Q: The target is a fatty acid kinase subunit A-like middle domain-containing protein from the Terrabacteria group.

Target sequence: MKNRFDTQLLIEGHDLDEDVIHEGILNCAEGDCLLVVGDEDLIKVHYHTDTPWKVLEYAATQGDIHTIIIENMERQANGLHG

Starting antibody Fv, numbered sequentially along each chain: VH: QVQLQESGPGLVKPSETLSLTCTVSGFSISGEAWHWVRQAPGKGLEWLGVITSSGKTYYNTPFTSRLTISVDTSKNQFSLKLSSVTAADTAVYYCARDGQGQFDHWGQGTLVTVSS VL: EIVLTQSPDFQSVTPKEKVTITCRASQSVIFLLHWYQQKPDQSPKLLIKHVDELESGIPSRFSGSGSGTDFTLTINSLEAEDAATYYCQQSLSYPWTFGQGTKLEIK

Backbone model:
């Protein structure tokens, strides 16, 4: 399985730009299924990647990150806790 | 094989608009980010701006009122227009492809001279 | 705006020597720092992306290191063809910026 980690988080801040954050995540980590939605105060991120720590490091430069959920989909596919 | 080629007039008069086109071959420009970078003679590299995969543009601060970057997907081209040029805009202009935050492909560069 | 300051501006070097070039960022760029080589009358060429990832086709004598604000490009056993100007570039935030460049010449 490629891009094993289902990575979800919220970014809270001000003057947030969805497009900037979308491009920033693409520029820091390989992956698929990128979703970046929200407004200038709160953005939700969803991404499948093998390097979720790079996403978190980037996102932490953009605002206060919280509600972080990372699940290993390869483990889940094998009946294990993700 | 991705190739980028700049084209446009090599001489532009002061106060007029500098207009360049980058033709991309071997790859579709849709879904990628495309940049312009310039280099004044004997000077370093200067980032001008980007058109992102969503079609939004971001420009370096000194150029926000004068610079327009656009895409023509039917021709697989993106372009630069810089208005109200002066001698300070004399430079080699490069188009470049954005990989993952770095420029992995560059055009050959085209010298544009601003002179009366 | 994130300012990248390279050191030195210029260095005269002997083949086979180890060369280091530094890049210091005015604020953290985390790992979003890249290195380019530019020979006279040529386009820049990507050497290293994300601090230490060597671009395909680049000789293994080139390496990168650092994090946050302090980064180094190293050339182990300099070759004559390595005479060029070297630039660092950050991609953390717009405007993207380059260092002022480091010119290497062969003695």
């Amino acid at each position: 399985m490629k891009n094993r980690f289902d990575t979800q988080l919220l970014i809270e801040g001000h003057d947030l730009d969805e497009d900037v954050i979308h491009e920033g995540i693409l520029n820091c980590a390989e992956g698929d299924c990128l979703l970046v939605v929200g407004d200038e105060d709160l953005i939700k991120v969803h991404y499948h990647t093998d390097t979720p720590w790079k996403v978190l490091e980037y996102a932490a430069t953009q605002g206060d990150i919280h509600t972080i959920i990372i699940e290993n989909m390869e483990r889940q596919a094998n009946g294990l806790h993700g | 094989q991705v190739q980028l080629q700049e084209s446009g007039p090599g001489l532009v008069k002061p106060s007029e608009t500098l207009s360049l086109t980058c033709t991309v071959s071997g790859f579709s420009i849709s879904g990628e980010a495309w940049h312009w970078v310039r280099q004044a003679p004997g000077k370093g590299l200067e980032w001008l701006g980007v058109i992102t995969s969503s079609g939004k543009t971001y420009y370096n601060t000194p150029f926000t009122s004068r610079l327009t970057i656009s895409v023509d997907t039917s021709k697989n081209q993106f372009s630069l227009k810089l208005s109200s040029v002066t001698a300070a805009d004399t430079a080699v202009y490069y188009c470049a492809r954005d990989g993952q935050g770095q420029f992995d492909h560059w055009g050959q560069g085209t010298l544009v001279t601003v002179s009366s | 705006e994130i300012v990248l300051t390279q050191s030195p501006d210029f260095q005269s070097v002997t083949p086979k020597e180890k060369v280091t070039i530094t890049c210091r960022a005015s604020q953290s760029v985390i790992f979003l720092l890249h290195w380019y080589q530019q020979k006279p009358d040529q386009s820049p060429k990507l050497l290293i992306k994300h601090v230490d990832e060597l671009e395909s086709g680049i000789p293994s004598r080139f390496s990168g290191s650092g994090s946050g604000t302090d980064f180094t490009l190293t050339i182990n056993s300099l070759e004559a063809e390595d005479a060029a100007t070297y630039y660092c570039q950050q991609s953390l935030s717009y405007p993207w910026t380059f260092g002022q460049g480091t010119k290497l010449e062969i003695k």

A: All structures and binding effects discussed here are computed, not measured.

Q: What do VH D98->E and VL S93->K do in the first trial?

A: They are predicted to be harmless but no help, so the starting design remains the baseline. In CDR-H3, VH D98 only grazes target N27. The longer glutamate hydrogen-bonds to it but lies near target E23, so repulsion may cancel the gain. VL position 93 makes no lasting contact either way.

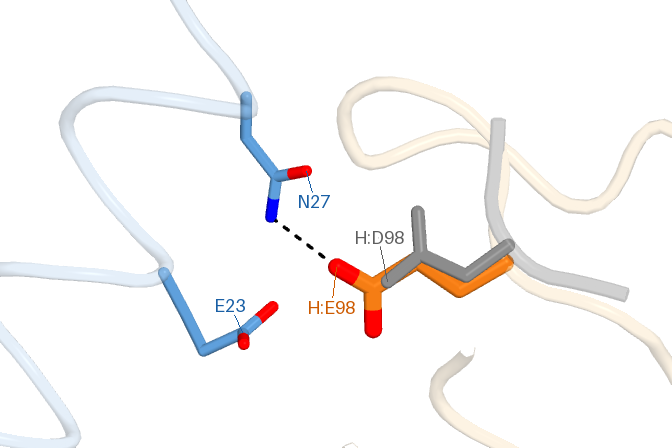
VH D98->E beside target E23 and N27, with the old side chain gray, the new one orange and target residues blue. Throughout, dashed lines are the polar contacts of just the one model drawn; only those that persist from model to model count as bonds in the text.

Q: How about VH K56->Y with VL I30->Q?

A: The pair is predicted to weaken binding greatly. In the baseline, VH K56 rests against target D19, and VL I30 against target E57, Y58 and T61. The variant cannot be placed reliably, perhaps because polar glutamine replaces isoleucine poorly on that helical patch.

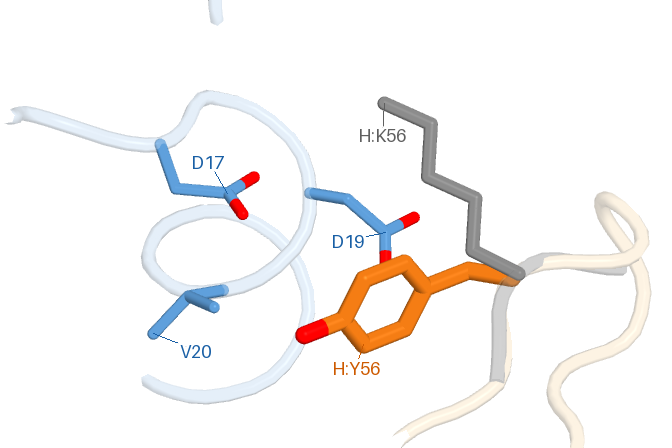
VH K56->Y overlaid on the baseline pose, with target D17, D19 and V20.

Q: And VH K56->Y with VL F31->Y?

A: The predicted effect is negative. VH Y56 still touches target D19, while VL Y31 keeps the contacts with target C28, K54 and E57 and adds a hydrogen bond to the K54 backbone. These contacts don't explain the decline, though losing a positive charge beside D19 might.

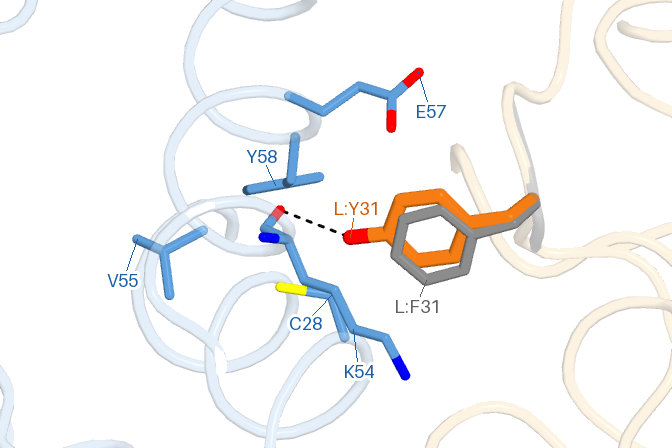
VL F31->Y with target C28, K54, V55, E57 and Y58.

Q: What comes of VH K56->T and VL Y94->L?

A: They are predicted to be very harmful. The lysine beside target D19 and the aromatic ring against target V20 both go, and no dependable pose remains. Either loss could be responsible.

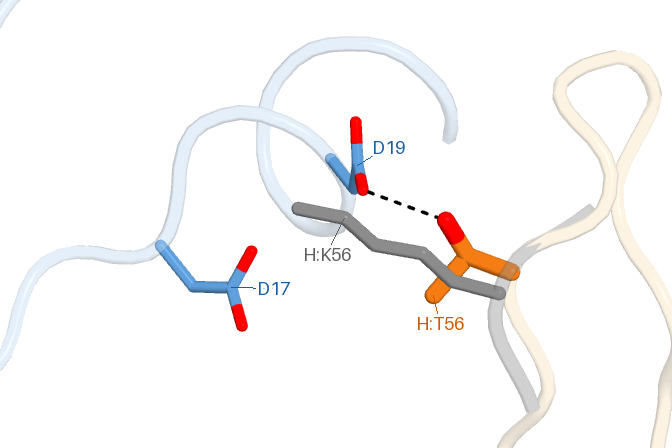
VH K56->T near target D17 and D19.

Q: What about VL I30->R and VL L32->N, both in CDR-L1?

A: Predicted binding is much weaker. VL L32 normally lies against target C28, and VL I30 against the helix carrying target Y58. The variant's placement is uncertain, which suggests that this loop needs hydrophobic side chains.

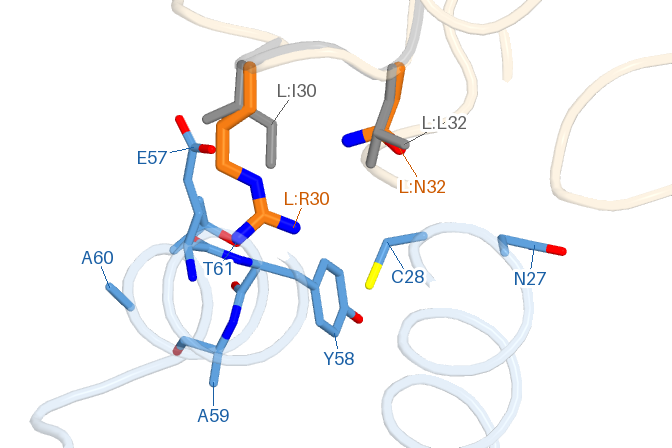
VL I30->R and L32->N overlaid on the baseline pose, with target N27, C28, E57, Y58 and T61.

Q: How do VL H50->V and VL Y94->H fare?

A: Their predicted effect is strongly negative, and the binder finds no clear position. Valine cannot reproduce the hydrogen bond from VL H50 to the target N27 backbone. Histidine at VL position 94 may also cover target V20 less well than tyrosine.

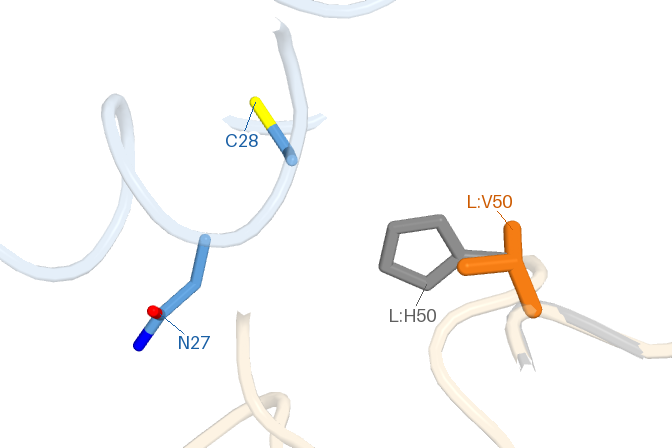
VL H50->V overlaid on the baseline pose, with target N27 and C28.

Q: Suppose the mutations are VH Y58->R and VL W96->Q?

A: That is predicted to weaken binding sharply. VH Y58 hydrogen-bonds to target D17 and D19 and leans on V20, while VL W96 just brushes target N27. Arginine might seem suited to those acids, but with both aromatic rings gone there is no trustworthy pose in which to judge it.

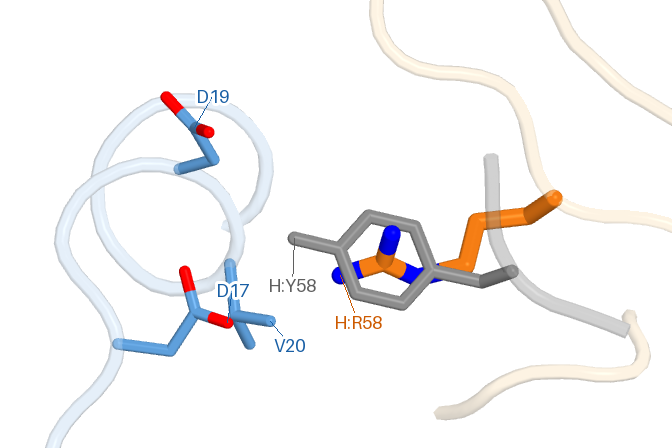
VH Y58->R with target D17, D19 and V20.

Q: What happens with VL I30->R and VL W96->Y?

A: This trial is predicted to be very harmful, with no settled pose. VL position 96 stays aromatic, so suspicion falls on losing the isoleucine's fit against target E57, Y58 and T61, although neither mutation is tested alone.

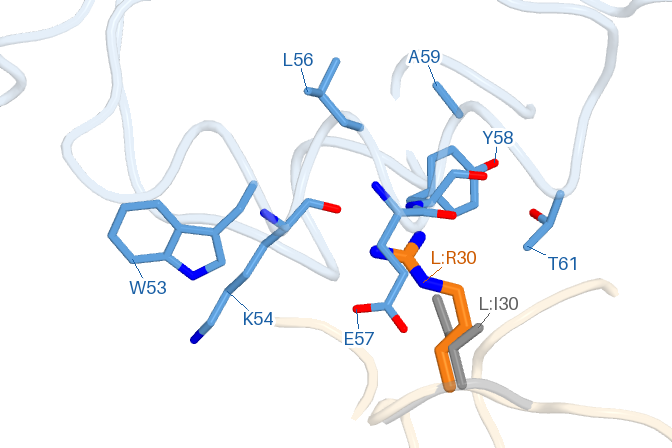
VL I30->R overlaid on the baseline pose, with target K54, E57, Y58 and T61.

Q: And VH Q100->S with VL L92->N?

A: The predicted effect is large and negative. VH S100 keeps the glutamine's contact with target N27. However, where VL L92 sits snugly on target Y58 and T61, asparagine only skims them and Q62, and the binder shifts. Lost hydrophobic packing is a plausible cause.

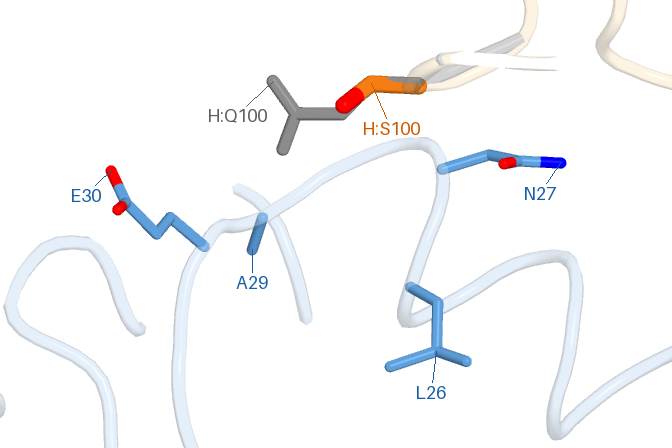
VH Q100->S with target L26, N27, A29 and E30.

Q: What do VH Q100->Y and VL I30->Q give?

A: They are predicted to weaken binding severely, and the complex is poorly defined. Tyrosine may crowd target N27, which VH Q100 touches. Still, every pair that replaces VL I30 has fared badly, hinting that its nonpolar contact matters.

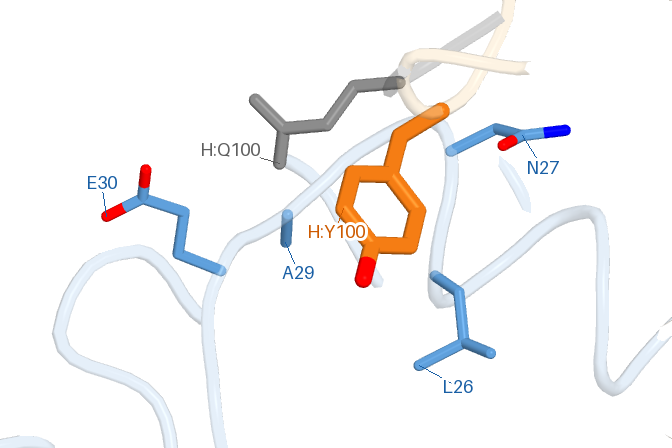
VH Q100->Y overlaid on the baseline pose, with target L26, N27, A29 and E30.

Q: How about VL E53->S and VL L92->T?

A: Together they are predicted to be highly harmful. Serine cannot keep the salt bridge from VL E53 to target K54, and threonine offers target Y58 and T61 less nonpolar surface than leucine. No reliable pose emerges to show which matters more.

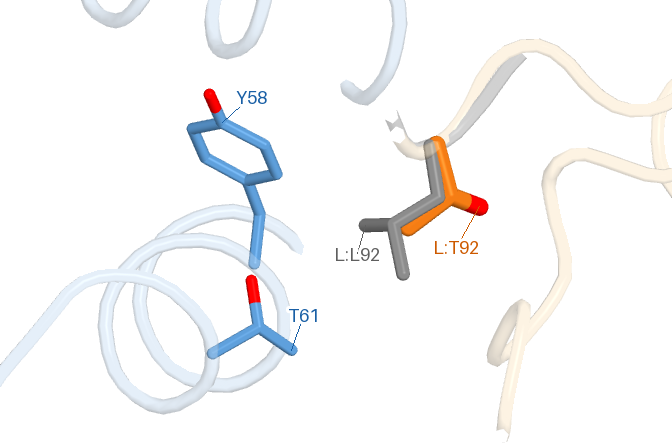
VL L92->T overlaid on the baseline pose, with target Y58 and T61.

Q: What follows from VH G101->L and VL Y94->I?

A: Predicted binding weakens greatly. In the baseline, the VH G101 backbone hydrogen-bonds to target N27, and VL Y94 covers target V20. The variant sits differently, with VH L101 on target V37, L42 and K44, and VL I94 on target L35. The original arrangement may lack room for leucine.

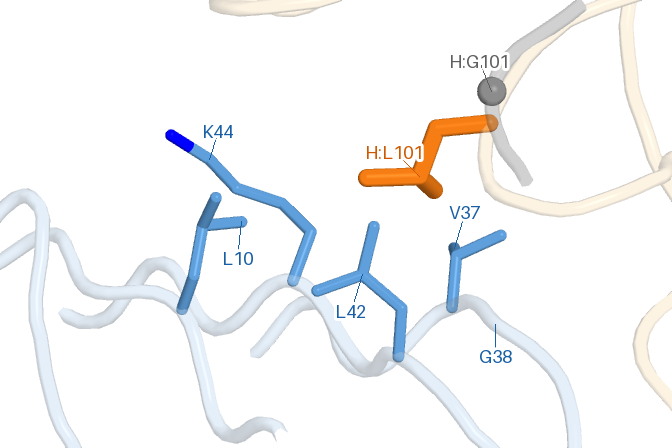
VH G101->L with the old binder overlaid on the new pose, near target V37, L42 and K44.

Q: And VH G101->Y with VL H50->N?

A: The predicted effect is strongly negative, leaving no convincing placement. Both original residues hydrogen-bond to target N27, so a bulky ring in place of glycine and a shorter side chain in place of histidine could disturb that anchor from both chains.

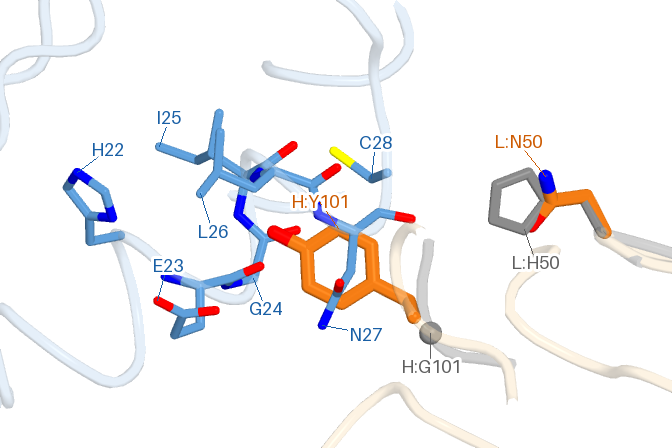
VH G101->Y and VL H50->N overlaid on the baseline pose, with target H22 through C28.

Q: What about VH S53->R and VH Y58->N?

A: The pair is predicted to strengthen binding and becomes the baseline. In CDR-H2, VH S53 offers target E23 a hydrogen bond. Arginine makes a backbone hydrogen bond and a salt bridge to it, and lies along target E23 and L26. VH N58 gives up the tyrosine's contacts with target D17, D19 and V20, and VH D98 now sits near the like-charged target E23. The arginine probably outweighs these costs, though the trial doesn't isolate it.

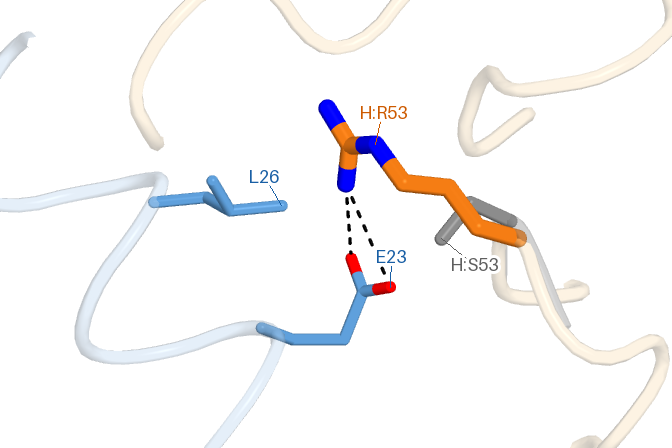
VH S53->R with target E23 and L26.

Q: On that baseline, what do VH S54->R and VH D98->L do?

A: They are predicted to be helpful, and both join the baseline. VH position 54 trades a hydrogen bond to target D19 for a salt bridge to target E18. VH L98 hardly reaches target N27, but removes the negative charge near target E23. Elsewhere, VL H50 gains a hydrogen bond to target K54 and VL W96 settles against target N27, while VH G101 loses its bond to N27. Both mutations plausibly improve the match to an acidic surface.

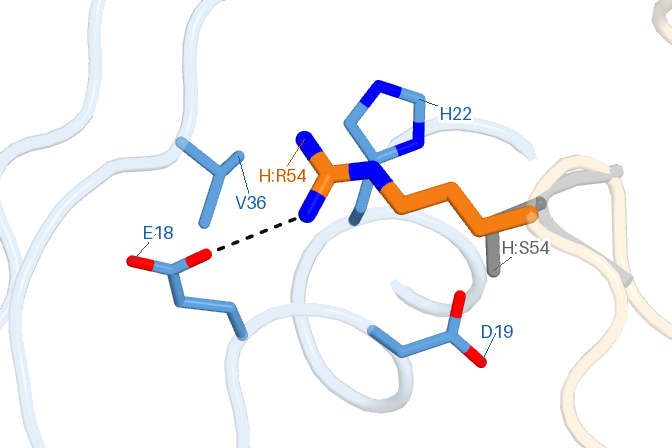
VH S54->R with target E18, D19, H22 and V36.

Q: What if VH R53->S and VH R54->S restore the serines?

A: That is predicted to be very harmful. Serines cannot form the salt bridges to target E23 and E18, and the pose becomes uncertain. The starting design has these serines too, but also VH Y58, so without that tyrosine the loop may depend on the arginines.

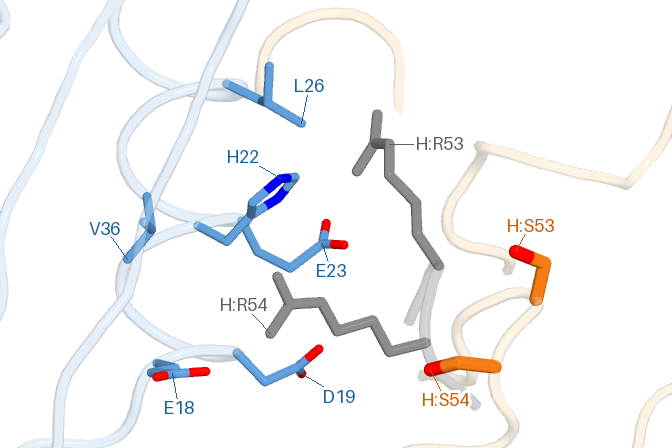
VH R53->S and R54->S overlaid on the baseline pose, with target E18, D19, E23 and L26.

Q: How do VH R53->D and VH G99->L fare?

A: They are predicted to weaken binding by a wide margin. Aspartate loses the hold on target E23, probably through repulsion, and only grazes target H22 and L26. VH L99 loses the glycine's faint contact with target N27. VH R54 switches from target E18 to D19, which also gains a salt bridge to VH K56 but loses VH T52. VH G101 regains its bond to target N27, yet these gains apparently fall short.

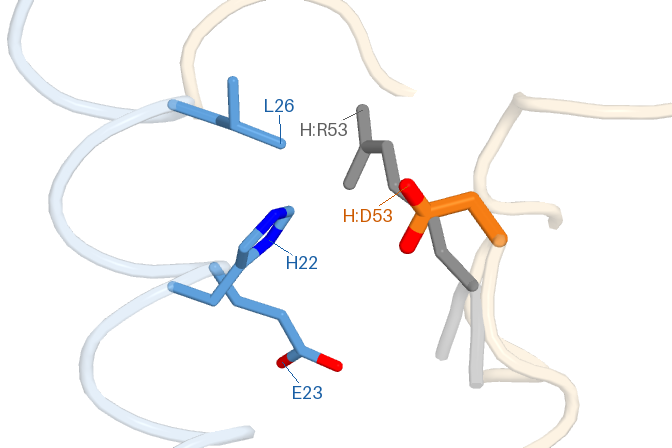
VH R53->D with target H22, E23 and L26.

Q: Which design is best overall?

A: The one carrying VH S53->R, S54->R, Y58->N and D98->L, with VL unchanged. It is predicted to bind far better than the start, and its modelled interface is confident.

Its sequence: VH: QVQLQESGPGLVKPSETLSLTCTVSGFSISGEAWHWVRQAPGKGLEWLGVITRRGKTNYNTPFTSRLTISVDTSKNQFSLKLSSVTAADTAVYYCARLGQGQFDHWGQGTLVTVSS VL: EIVLTQSPDFQSVTPKEKVTITCRASQSVIFLLHWYQQKPDQSPKLLIKHVDELESGIPSRFSGSGSGTDFTLTINSLEAEDAATYYCQQSLSYPWTFGQGTKLEIK

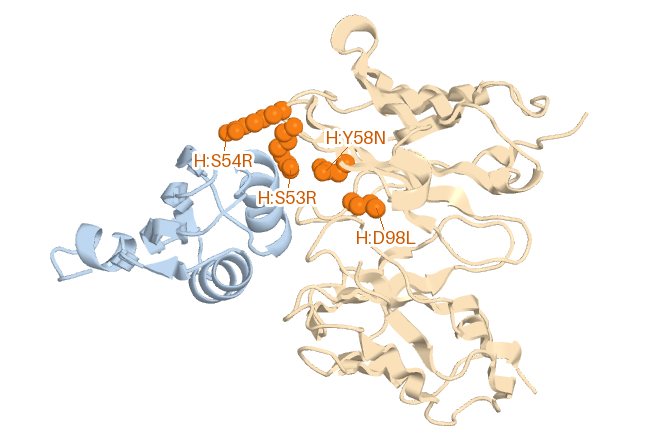
The whole final complex, with the target pale blue, the binder pale orange and side chains that differ from the start as orange spheres.

Q: What does this target want from a binder?

A: The predictions favor positive charge facing its acidic helix: VH R53 at target E23 and VH R54 at target E18, with VH T52 and K56 against target D19. They also favor a neutral residue at VH position 98, though that mutation is only seen alongside VH S54->R.

On VL, they favor keeping hydrophobic or aromatic side chains: I30 and L92 on target Y58 and T61, F31 and L32 on target C28, Y94 on target V20, and W96 on target N27. Polar partners complete the interface, with VL H50 hydrogen-bonding to target N27 and K54, and VL E53 and K49 forming salt bridges to target K54 and E30 respectively.

They disfavor an acid at VH position 53, polar replacements at VL positions 30 and 92, and bulk at VH position 101. Since every trial pairs two mutations, each of these single-position preferences is an inference.